# Mutations in a nanobody designed against an ArsR family regulator

The target was an ArsR family transcriptional regulator from Oceanithermus: MKRRATKERILRRLRSRSASASELARELGISKVAVYRHLNDLKRAGLVRVRSERRGMRGRPLNLFEAIDEPTAYARICRELLEQIEDLYGPGAGVRVLRARYREQLSAWKEAFAGMGTEERARKLVDWLTERGYAAVSRREGDELVLEQHRCPNLALAREYRELCQVELEFFGELLGVELEREGSLSEGDPCCRYRVALSPREA

The starting nanobody, numbered sequentially along its chain, was: QLQLVESGGGLVQAGGSMRLSCAASGSVHDYAMGWHRQAPGKQRELVAAILGGSTRYDDSVKGRFTISRDNTKNTVYLQMNSLKVEDTAVYYCARIDPTFPEKIYWGQGTQVTVSS

This is the structural model for those sequences.
């Protein structure tokens, strides 16, 4: 297996969620020595960092590797353009652009979601987000549905342009046909974005 | 699947002008559209980008290059004036959804060669 292809696989995997070297070796089917070699190369390139995490009262911390979530050149370009739009046309103009993009996506899905209840729509949304690297899950808790995003590939943009998260919340609510509330936010330092919705008795 | 097809490249003398076109098989409205270039042995770099009425240019091309679009034709343009030998590169069109900027669609590129 070529060293360059293996480094790209490691980086792609770390963009989903953090991992130890042992987890990477197991999941990718390569030796731990090879994983460390690639991780050291990626660290020197500024693409990966390590943090120590304590697991209970045990002594030695676990070393977790994570992709450095820097603004891509493209996310920075988008932020600058959206800021200029607000300078040119006033507050809220950037939000209208973002809403137009989400509305187009919602329109593309309306036929596919026809006749589906909230829980089915949530499963499709989770699949779509996971394809895009959000590490999304959904689960049922009693009469409620819980959605979580454990990664945001746009996190750097969201921190600097908070309206992105506002429009995203609106989109999810419209898609699911419910009023959503956000209980946690990656952009505000929480471990995931979390949403909770009561399931309709008609869907039961 | 979205396709971006660049055209208009070729050979031009220094000081000359050239217009590149990027025809998209889908909408360019409300997307960040851009032109990038890659010279031999160098990294691909942003040349110009447009979203709505907002534009951005690399400092090396300000005042010489103009990005524009025609939403009804789903086409983006790069007007290049006062061309220099240093502008020689493959020019790539890109479409970037500002809500999902990790997903970038690239064209195949068009060669621009500026001779002295």
């Amino acid at each position: 297996m070529k060293r360059r292809a293996t480094k790209e696989r490691i980086l792609r995997r770390l963009r989903s969620r953090s991992a130890s070297a042992s987890e990477l070796a197991r999941e990718l089917g390569i030796s731990k020595v090879a994983v460390y070699r690639h991780l050291n190369d990626l660290k020197r390139a500024g693409l990966v960092r390590v943090r120590s995490e304590r697991r209970g009262m045990r002594g030695r911390p676990l070393n977790l590797f994570e992709a450095i979530d820097e603004p891509t050149a493209y996310a920075r370009i988008c932020r600058e353009l959206l800021e200029q739009i607000e300078d040119l046309y006033g507050p809220g103009a950037g939000v209208r652009v973002l809403r137009a993009r989400y509305r187009e996506q919602l329109s593309a899905w309306k036929e596919a979601f026809a006749g589906m209840g909230t829980e089915e729509r949530a499963r499709k949304l989770v699949d779509w987000l996971t394809e895009r690297g959000y590490a999304a899950v959904s689960r049922r808790e009693g009469d409620e549905l819980v959605l979580e995003q454990h990664r945001c590939p746009n996190l750097a943009l969201a921190r600097e342009y908070r309206e992105l998260c506002q429009v995203e919340l609106e989109f999810f609510g419209e898609l699911l046909g419910v009023e959503l509330e956000r209980e946690g936010s990656l952009s505000e330092g929480d471990p995931c974005c979390r949403y909770r919705v009561a399931l309709s008795p008609r869907e039961a | 699947q979205l396709q971006l097809v660049e055209s208009g490249g070729g050979l031009v003398q220094a000081g000359g002008s050239m217009r590149l076109s990027c025809a998209a098989s889908g909408s360019v409205h409300d997307y960040a559209m851009g032109w990038h270039r890659q010279a031999p042995g160098k990294q691909r770099e942003l040349v110009a980008a447009i979203l709505g009425g907002s534009t951005r240019y690399d400092d090396s091309v300000k005042g010489r290059f103009t990005i524009s679009r025609d939403n009804t034709k789903n086409t983006v343009y790069l007007q290049m004036n006062s061309l220099k030998v240093e502008d020689t590169a493959v020019y790539y069109c890109a479409r970037i959804d500002p809500t999902f900027p990790e997903k970038i669609y690239w064209g195949q590129g068009t060669q621009v060669t500026v001779s002295s």

Every structure and outcome here was computed, and none was confirmed by experiment.

1. Adding L51->F/R56->T/P98->N to the binder was predicted to make binding far weaker. In the parent, the best design so far, CDR2 residue L51 lay against target L81, L82 and I85, while R56 formed a salt bridge with target E80. In CDR3, P98 rested on target C78, L98 and R101. The variant could not be placed reliably, and no single mutation could be blamed.

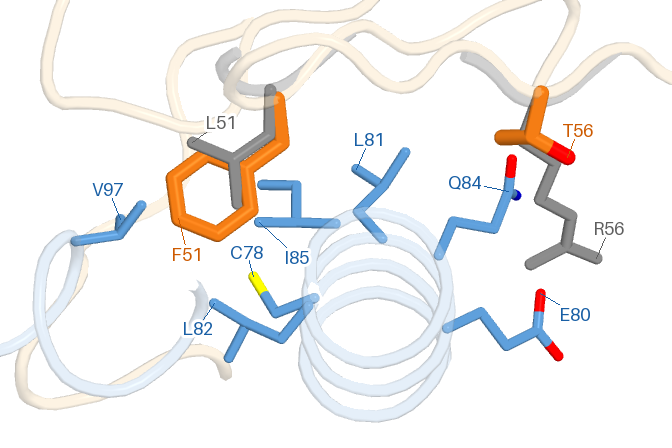
L51->F/R56->T laid onto the parent's pose near target E80, L81, L82 and I85, with old side chains gray, new ones orange and target residues blue. These views use one predicted model apiece and draw its polar contacts as dashes; the text follows the consensus of the predictions, so the two can differ.

2. Next came I104->V, which improved predicted binding and gave the new parent. Both side chains at this CDR3 position met Y74 on a target helix. Binder E102 gained a salt bridge to target R151, while framework H36 lost its contact with Y74. Trimming one carbon may have let the loop settle differently.

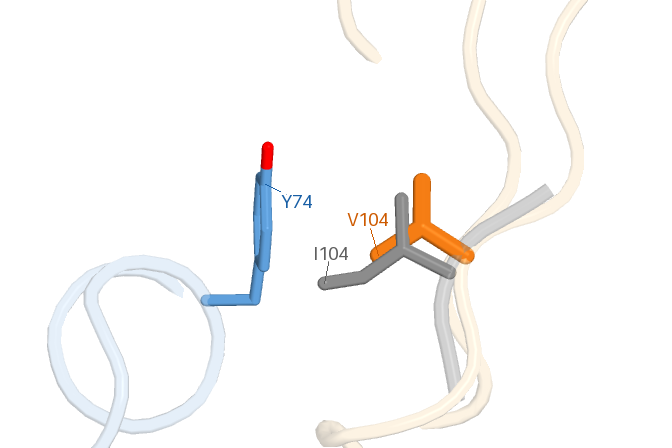
I104->V beside target Y74.

3. The Y31->H/I50->M/L51->I variant was expected to bind far more weakly. In CDR1, Y31 had hydrogen-bonded to target R101. In CDR2, I50 had grazed target L81, and L51 had sat among target L81, L82, I85 and V97. No dependable pose emerged, though histidine's shorter reach or isoleucine's different branching could have spoiled the fit.

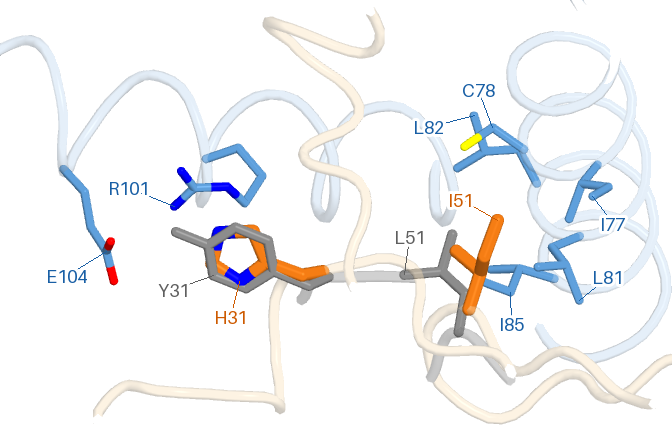
Y31->H/L51->I on the parent's pose, near target L81, L82, I85 and R101.

4. With G53->A/S54->K/D97->K, the computed outcome was a steep decline. Binder S54 had hydrogen-bonded to the backbone of target L81, and binder D97 had paired with target R101. Lysines would plausibly crowd the first site and repel the arginine at the second, but the variant had no trustworthy pose to confirm this. Binder G53 had only brushed target L88 and Y89.

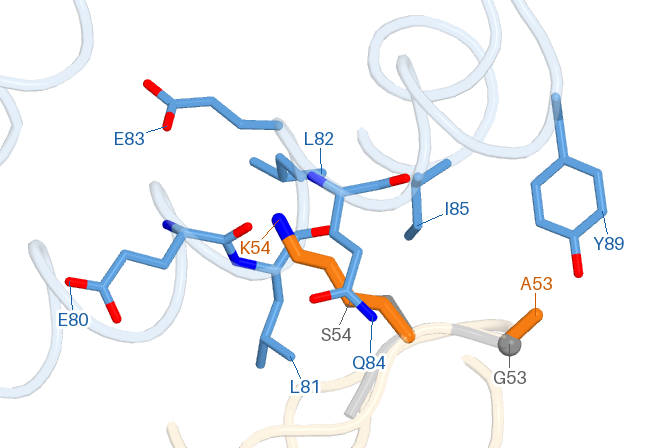
G53->A/S54->K on the parent's pose, near target L81, Q84, I85 and Y89.

5. Introducing P98->Y/T99->Y/F100->H was predicted to weaken binding greatly. This stretch of CDR3 had contacted target C78, L98, R101, Y102, R132 and Y134, and the variant found no convincing placement. Two adjacent tyrosines may have been too bulky, although their effects could not be separated from the loss of phenylalanine.

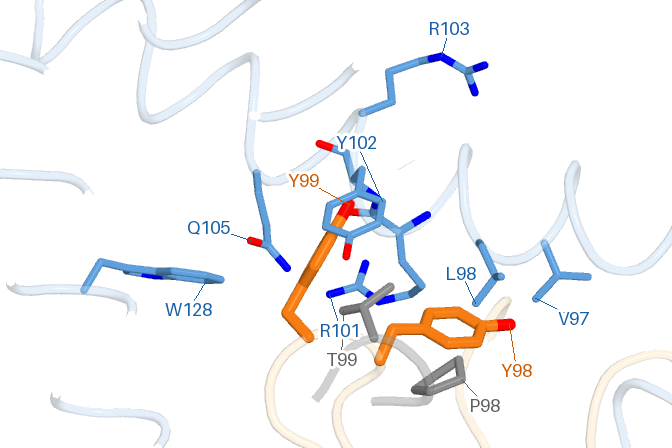
P98->Y/T99->Y on the parent's pose, near target L98, R101 and Y102.

6. Then came D30->Y/T55->V/T99->A, which improved modelled binding and was carried forward as the parent. Where binder D30 had touched only target R101, tyrosine also covered V97 and A100. Binder position 55 kept its backbone hydrogen bond to target Q84. Binder A99 stayed against target Y102 but left L98 and R101, and its backbone hydrogen bond moved from target N154 to Y134. Binder F100 also reached target Y102, while binder K103 came near the like-charged target R132. Broader nonpolar contact may explain the gain, but no mutation was tested alone.

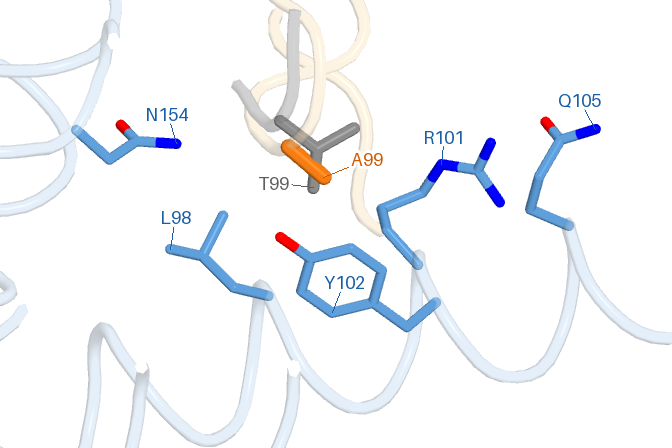
T99->A among target L98, R101, Y102 and N154.

7. All told, the Y30->L/A49->L/D97->V variant was predicted to bind far more weakly. It removed the binder's ring beside target V97, A100 and R101, along with the carboxylate that paired with R101. It also enlarged CDR2 residue 49, which had just skimmed target I77 and L81. With the pose uncertain, any of these could have contributed.

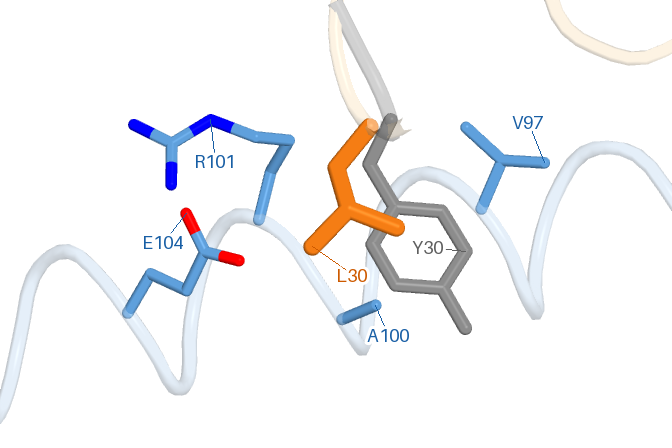
Y30->L on the parent's pose, near target V97, A100 and R101.

8. The binder received L51->F alone, and predicted binding fell sharply. Leucine had nestled among target L81, L82, I85 and V97, whereas phenylalanine yielded no reliable complex. This helical patch apparently required a particular shape as well as hydrophobicity, and a rigid ring was probably too large.

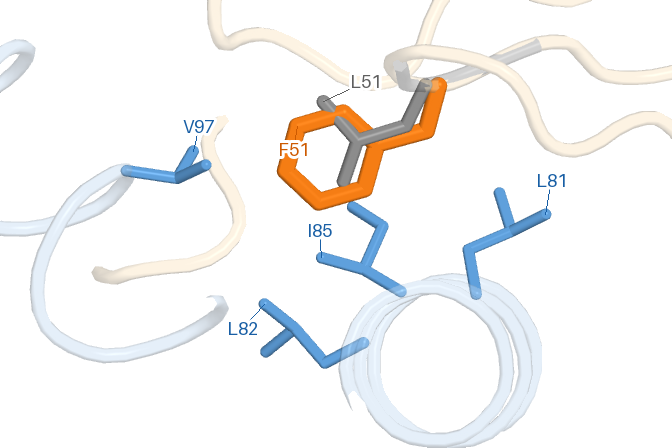
L51->F against target L81, L82, I85 and V97.

9. Adding Y31->E was expected to make binding much weaker. Glutamate still touched target R101 and replaced the tyrosine's hydrogen bond with a salt bridge, while binder F100 lost contact with target Y134. The charge pair apparently could not make up for an aromatic ring lying against the arginine.

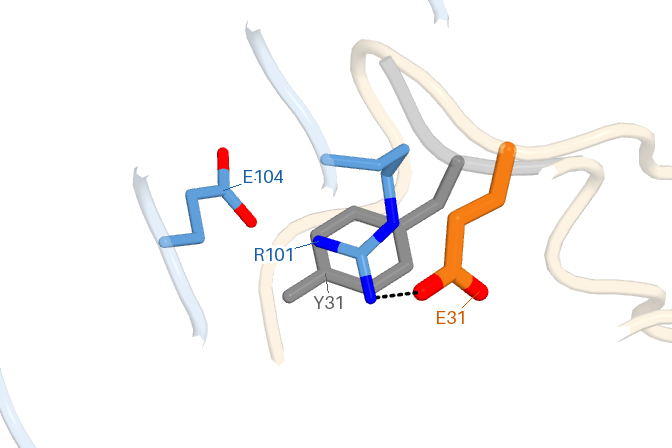
Y31->E beside target R101 and E104.

10. Next was F100->E, which severely worsened computed binding. In the parent, this CDR3 phenylalanine was surrounded by target Y102, W128, L129, R132, Y134 and F171. The variant lacked a credible pose, probably because burying a carboxylate among mostly aromatic and aliphatic groups is costly, even with an arginine nearby.

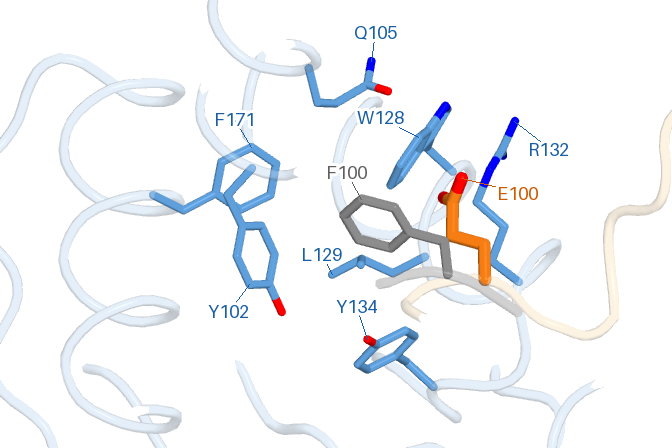
F100->E on the parent's pose, among target Y102, W128, L129, R132, Y134 and F171.

11. The E102->W variant was predicted to bind more weakly. The CDR3 glutamate had touched target T72 and R132 and formed a salt bridge with R151. Tryptophan instead lay against target loop residues P71, G133, R151 and P153, and binder H36 regained target Y74. The new packing seemingly did not repay the lost charge pair.

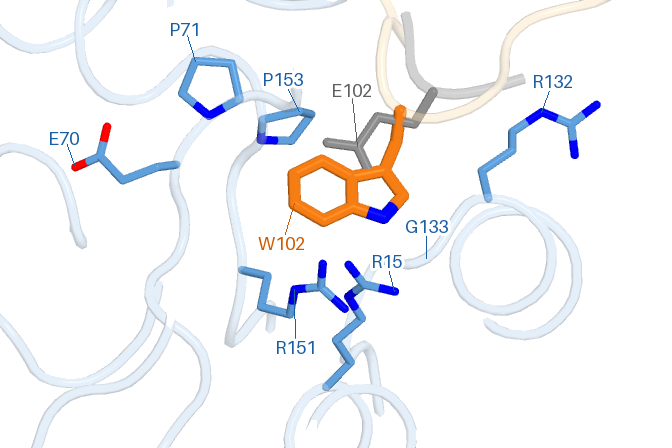
E102->W near target P71, G133, R151 and P153.

12. For A99->W, the modelled outcome was a large decline. Tryptophan kept target Y102, reached L164, V167, E168 and F171, and returned the backbone hydrogen bond to N154. However, binder Y31 lost its hydrogen bond to target R101, and binder S54 no longer packed against target L81 and I85. The bulky ring may have won local contacts by shifting the other loops.

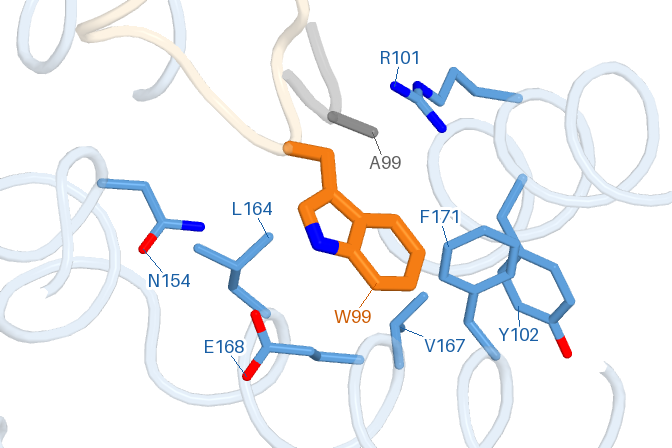
A99->W among target Y102, L164, V167, E168 and F171.

13. Putting P101->E into the binder was predicted to leave binding far weaker. This CDR3 proline had fitted against target A75, C78 and P153, and the variant could not be positioned with confidence. Glutamate would bring charge to a largely nonpolar spot and might also loosen the loop.

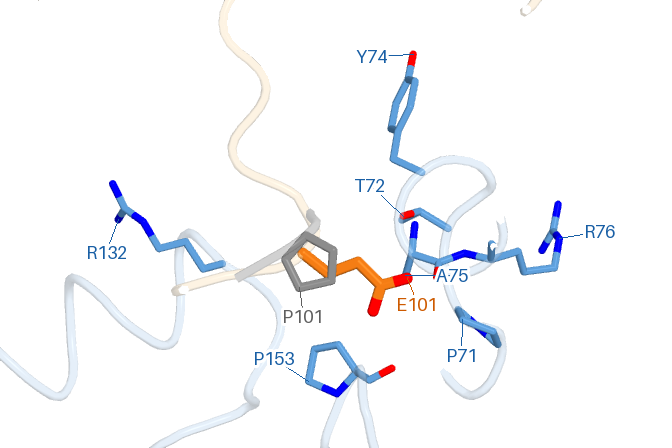
P101->E on the parent's pose, near target Y74, A75 and P153.

14. Then came Y30->I/K103->Q/V104->M, which worsened predicted binding. Binder I30 touched target R101 and E104 but gave up V97 and A100. Binder Q103 replaced a like-charge approach to target R132 with a hydrogen bond, and M104 stayed on target Y74. Binder P98 lost target C78. The lost packing may have outweighed the relief of repulsion, though the individual effects remained unresolved.

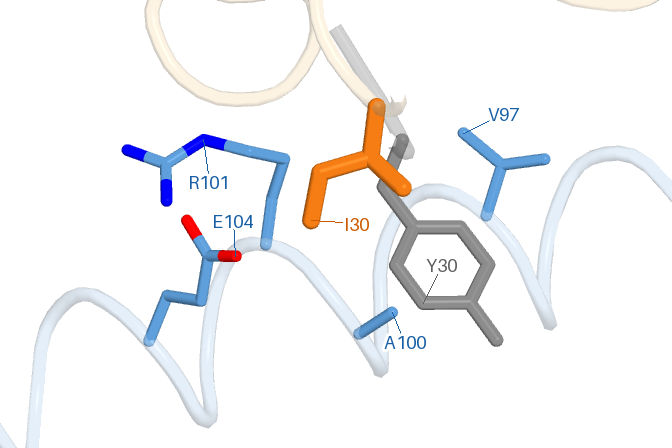
Y30->I beside target V97, A100, R101 and E104.

15. The Y105->T variant was expected to bind far more weakly. This CDR3 tyrosine had made only glancing contact with target R132, yet its replacement left no dependable pose. The contacts did not explain the result, though the ring may have supported the loop's own shape.

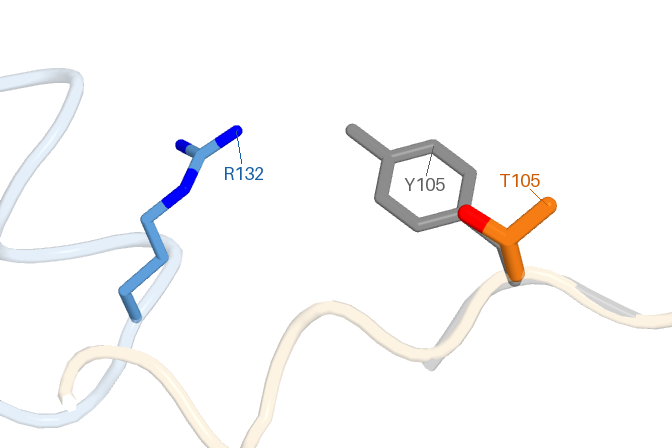
Y105->T on the parent's pose, near target R132.

16. The binder received I50->Y, and computed binding dropped steeply. The CDR2 isoleucine had scarcely reached target L81, so lost contact hardly accounted for the variant's uncertain placement. A larger ring might have disturbed the loop that carried the neighbouring L51.

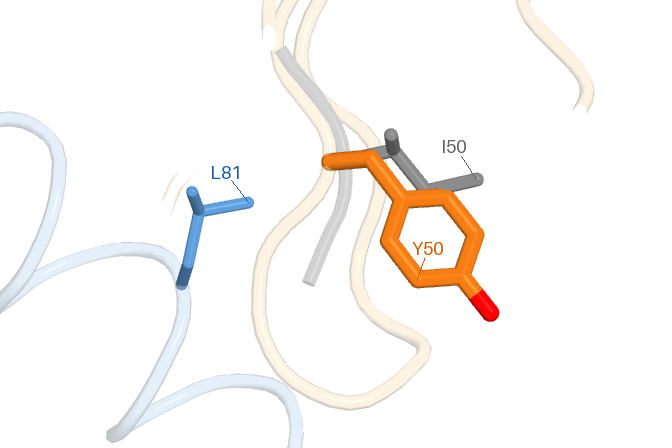
I50->Y on the parent's pose, near target L81.

17. Adding P98->M was predicted to make binding weaker. Methionine kept the proline's contacts with target C78, L98 and R101 and the backbone hydrogen bond to N154, and added V97. Binder S27 gained a hydrogen bond to target E104. At target R101, however, binder Y31 lost its hydrogen bond and binder D97 its packing, suggesting that proline's rigidity helped organize that site.

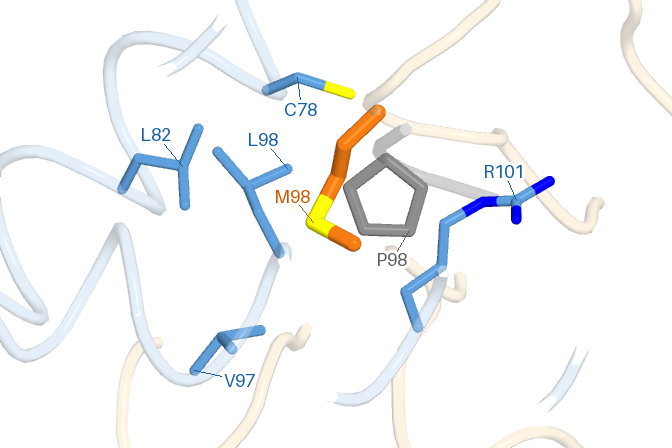
P98->M among target C78, V97, L98 and R101.

18. Next was P101->S, which greatly worsened modelled binding. No reliable pose remained without the proline that had met target A75, C78 and P153. Since small, neutral serine fared badly just as glutamate had, charge alone was an unlikely cause. The ring's nonpolar fit or its restraint of the backbone probably mattered.

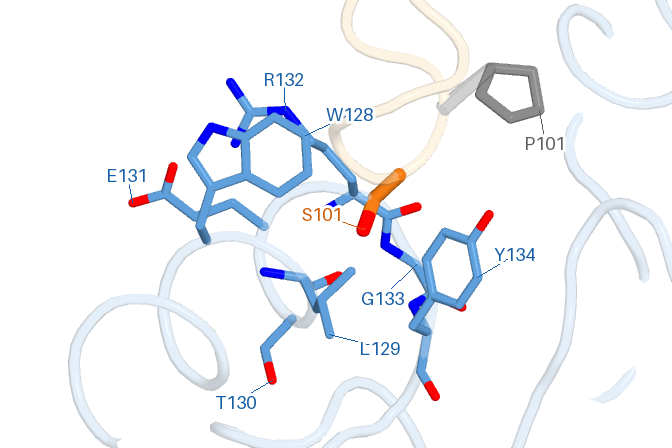
P101->S on the parent's pose, with target W128, R132, G133 and Y134.

The best design was variant 6, which carried D30->Y/T55->V/T99->A/I104->V. It had a confidently modelled interface and was predicted to bind far better than the starting nanobody.

Its sequence was: QLQLVESGGGLVQAGGSMRLSCAASGSVHYYAMGWHRQAPGKQRELVAAILGGSVRYDDSVKGRFTISRDNTKNTVYLQMNSLKVEDTAVYYCARIDPAFPEKVYWGQGTQVTVSS

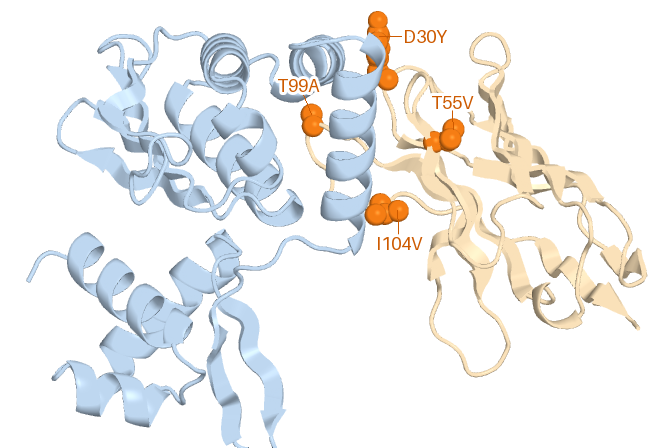
The final complex, with the target pale blue, the binder pale orange and the side chains that differ from the start as orange spheres.

Overall, the predictions favored a binder with closely fitted nonpolar side chains: leucine at 51 against target L81, L82, I85 and V97, phenylalanine at 100 in the aromatic pocket around target W128, and prolines at 98 and 101. Binder Y30, Y31 and D97 gathered around target R101, with the clearest evidence for tyrosine at 31. An acidic residue at binder 102 suited target R151, and valine at 104 was preferred to isoleucine beside target Y74. Binder Y30, V55 and A99 were supported only as a group, and the polar contacts of S54, R56 and D97 were never tested singly.

The predictions argued against large rings at binder positions 50, 51, 99 and 102, glutamate at 31, 100 or 101, and replacing either proline. They also favored keeping binder I50 and Y105, despite their slight contact with the target, and disfavored bulkier side chains that gained contacts locally while disturbing those around target R101.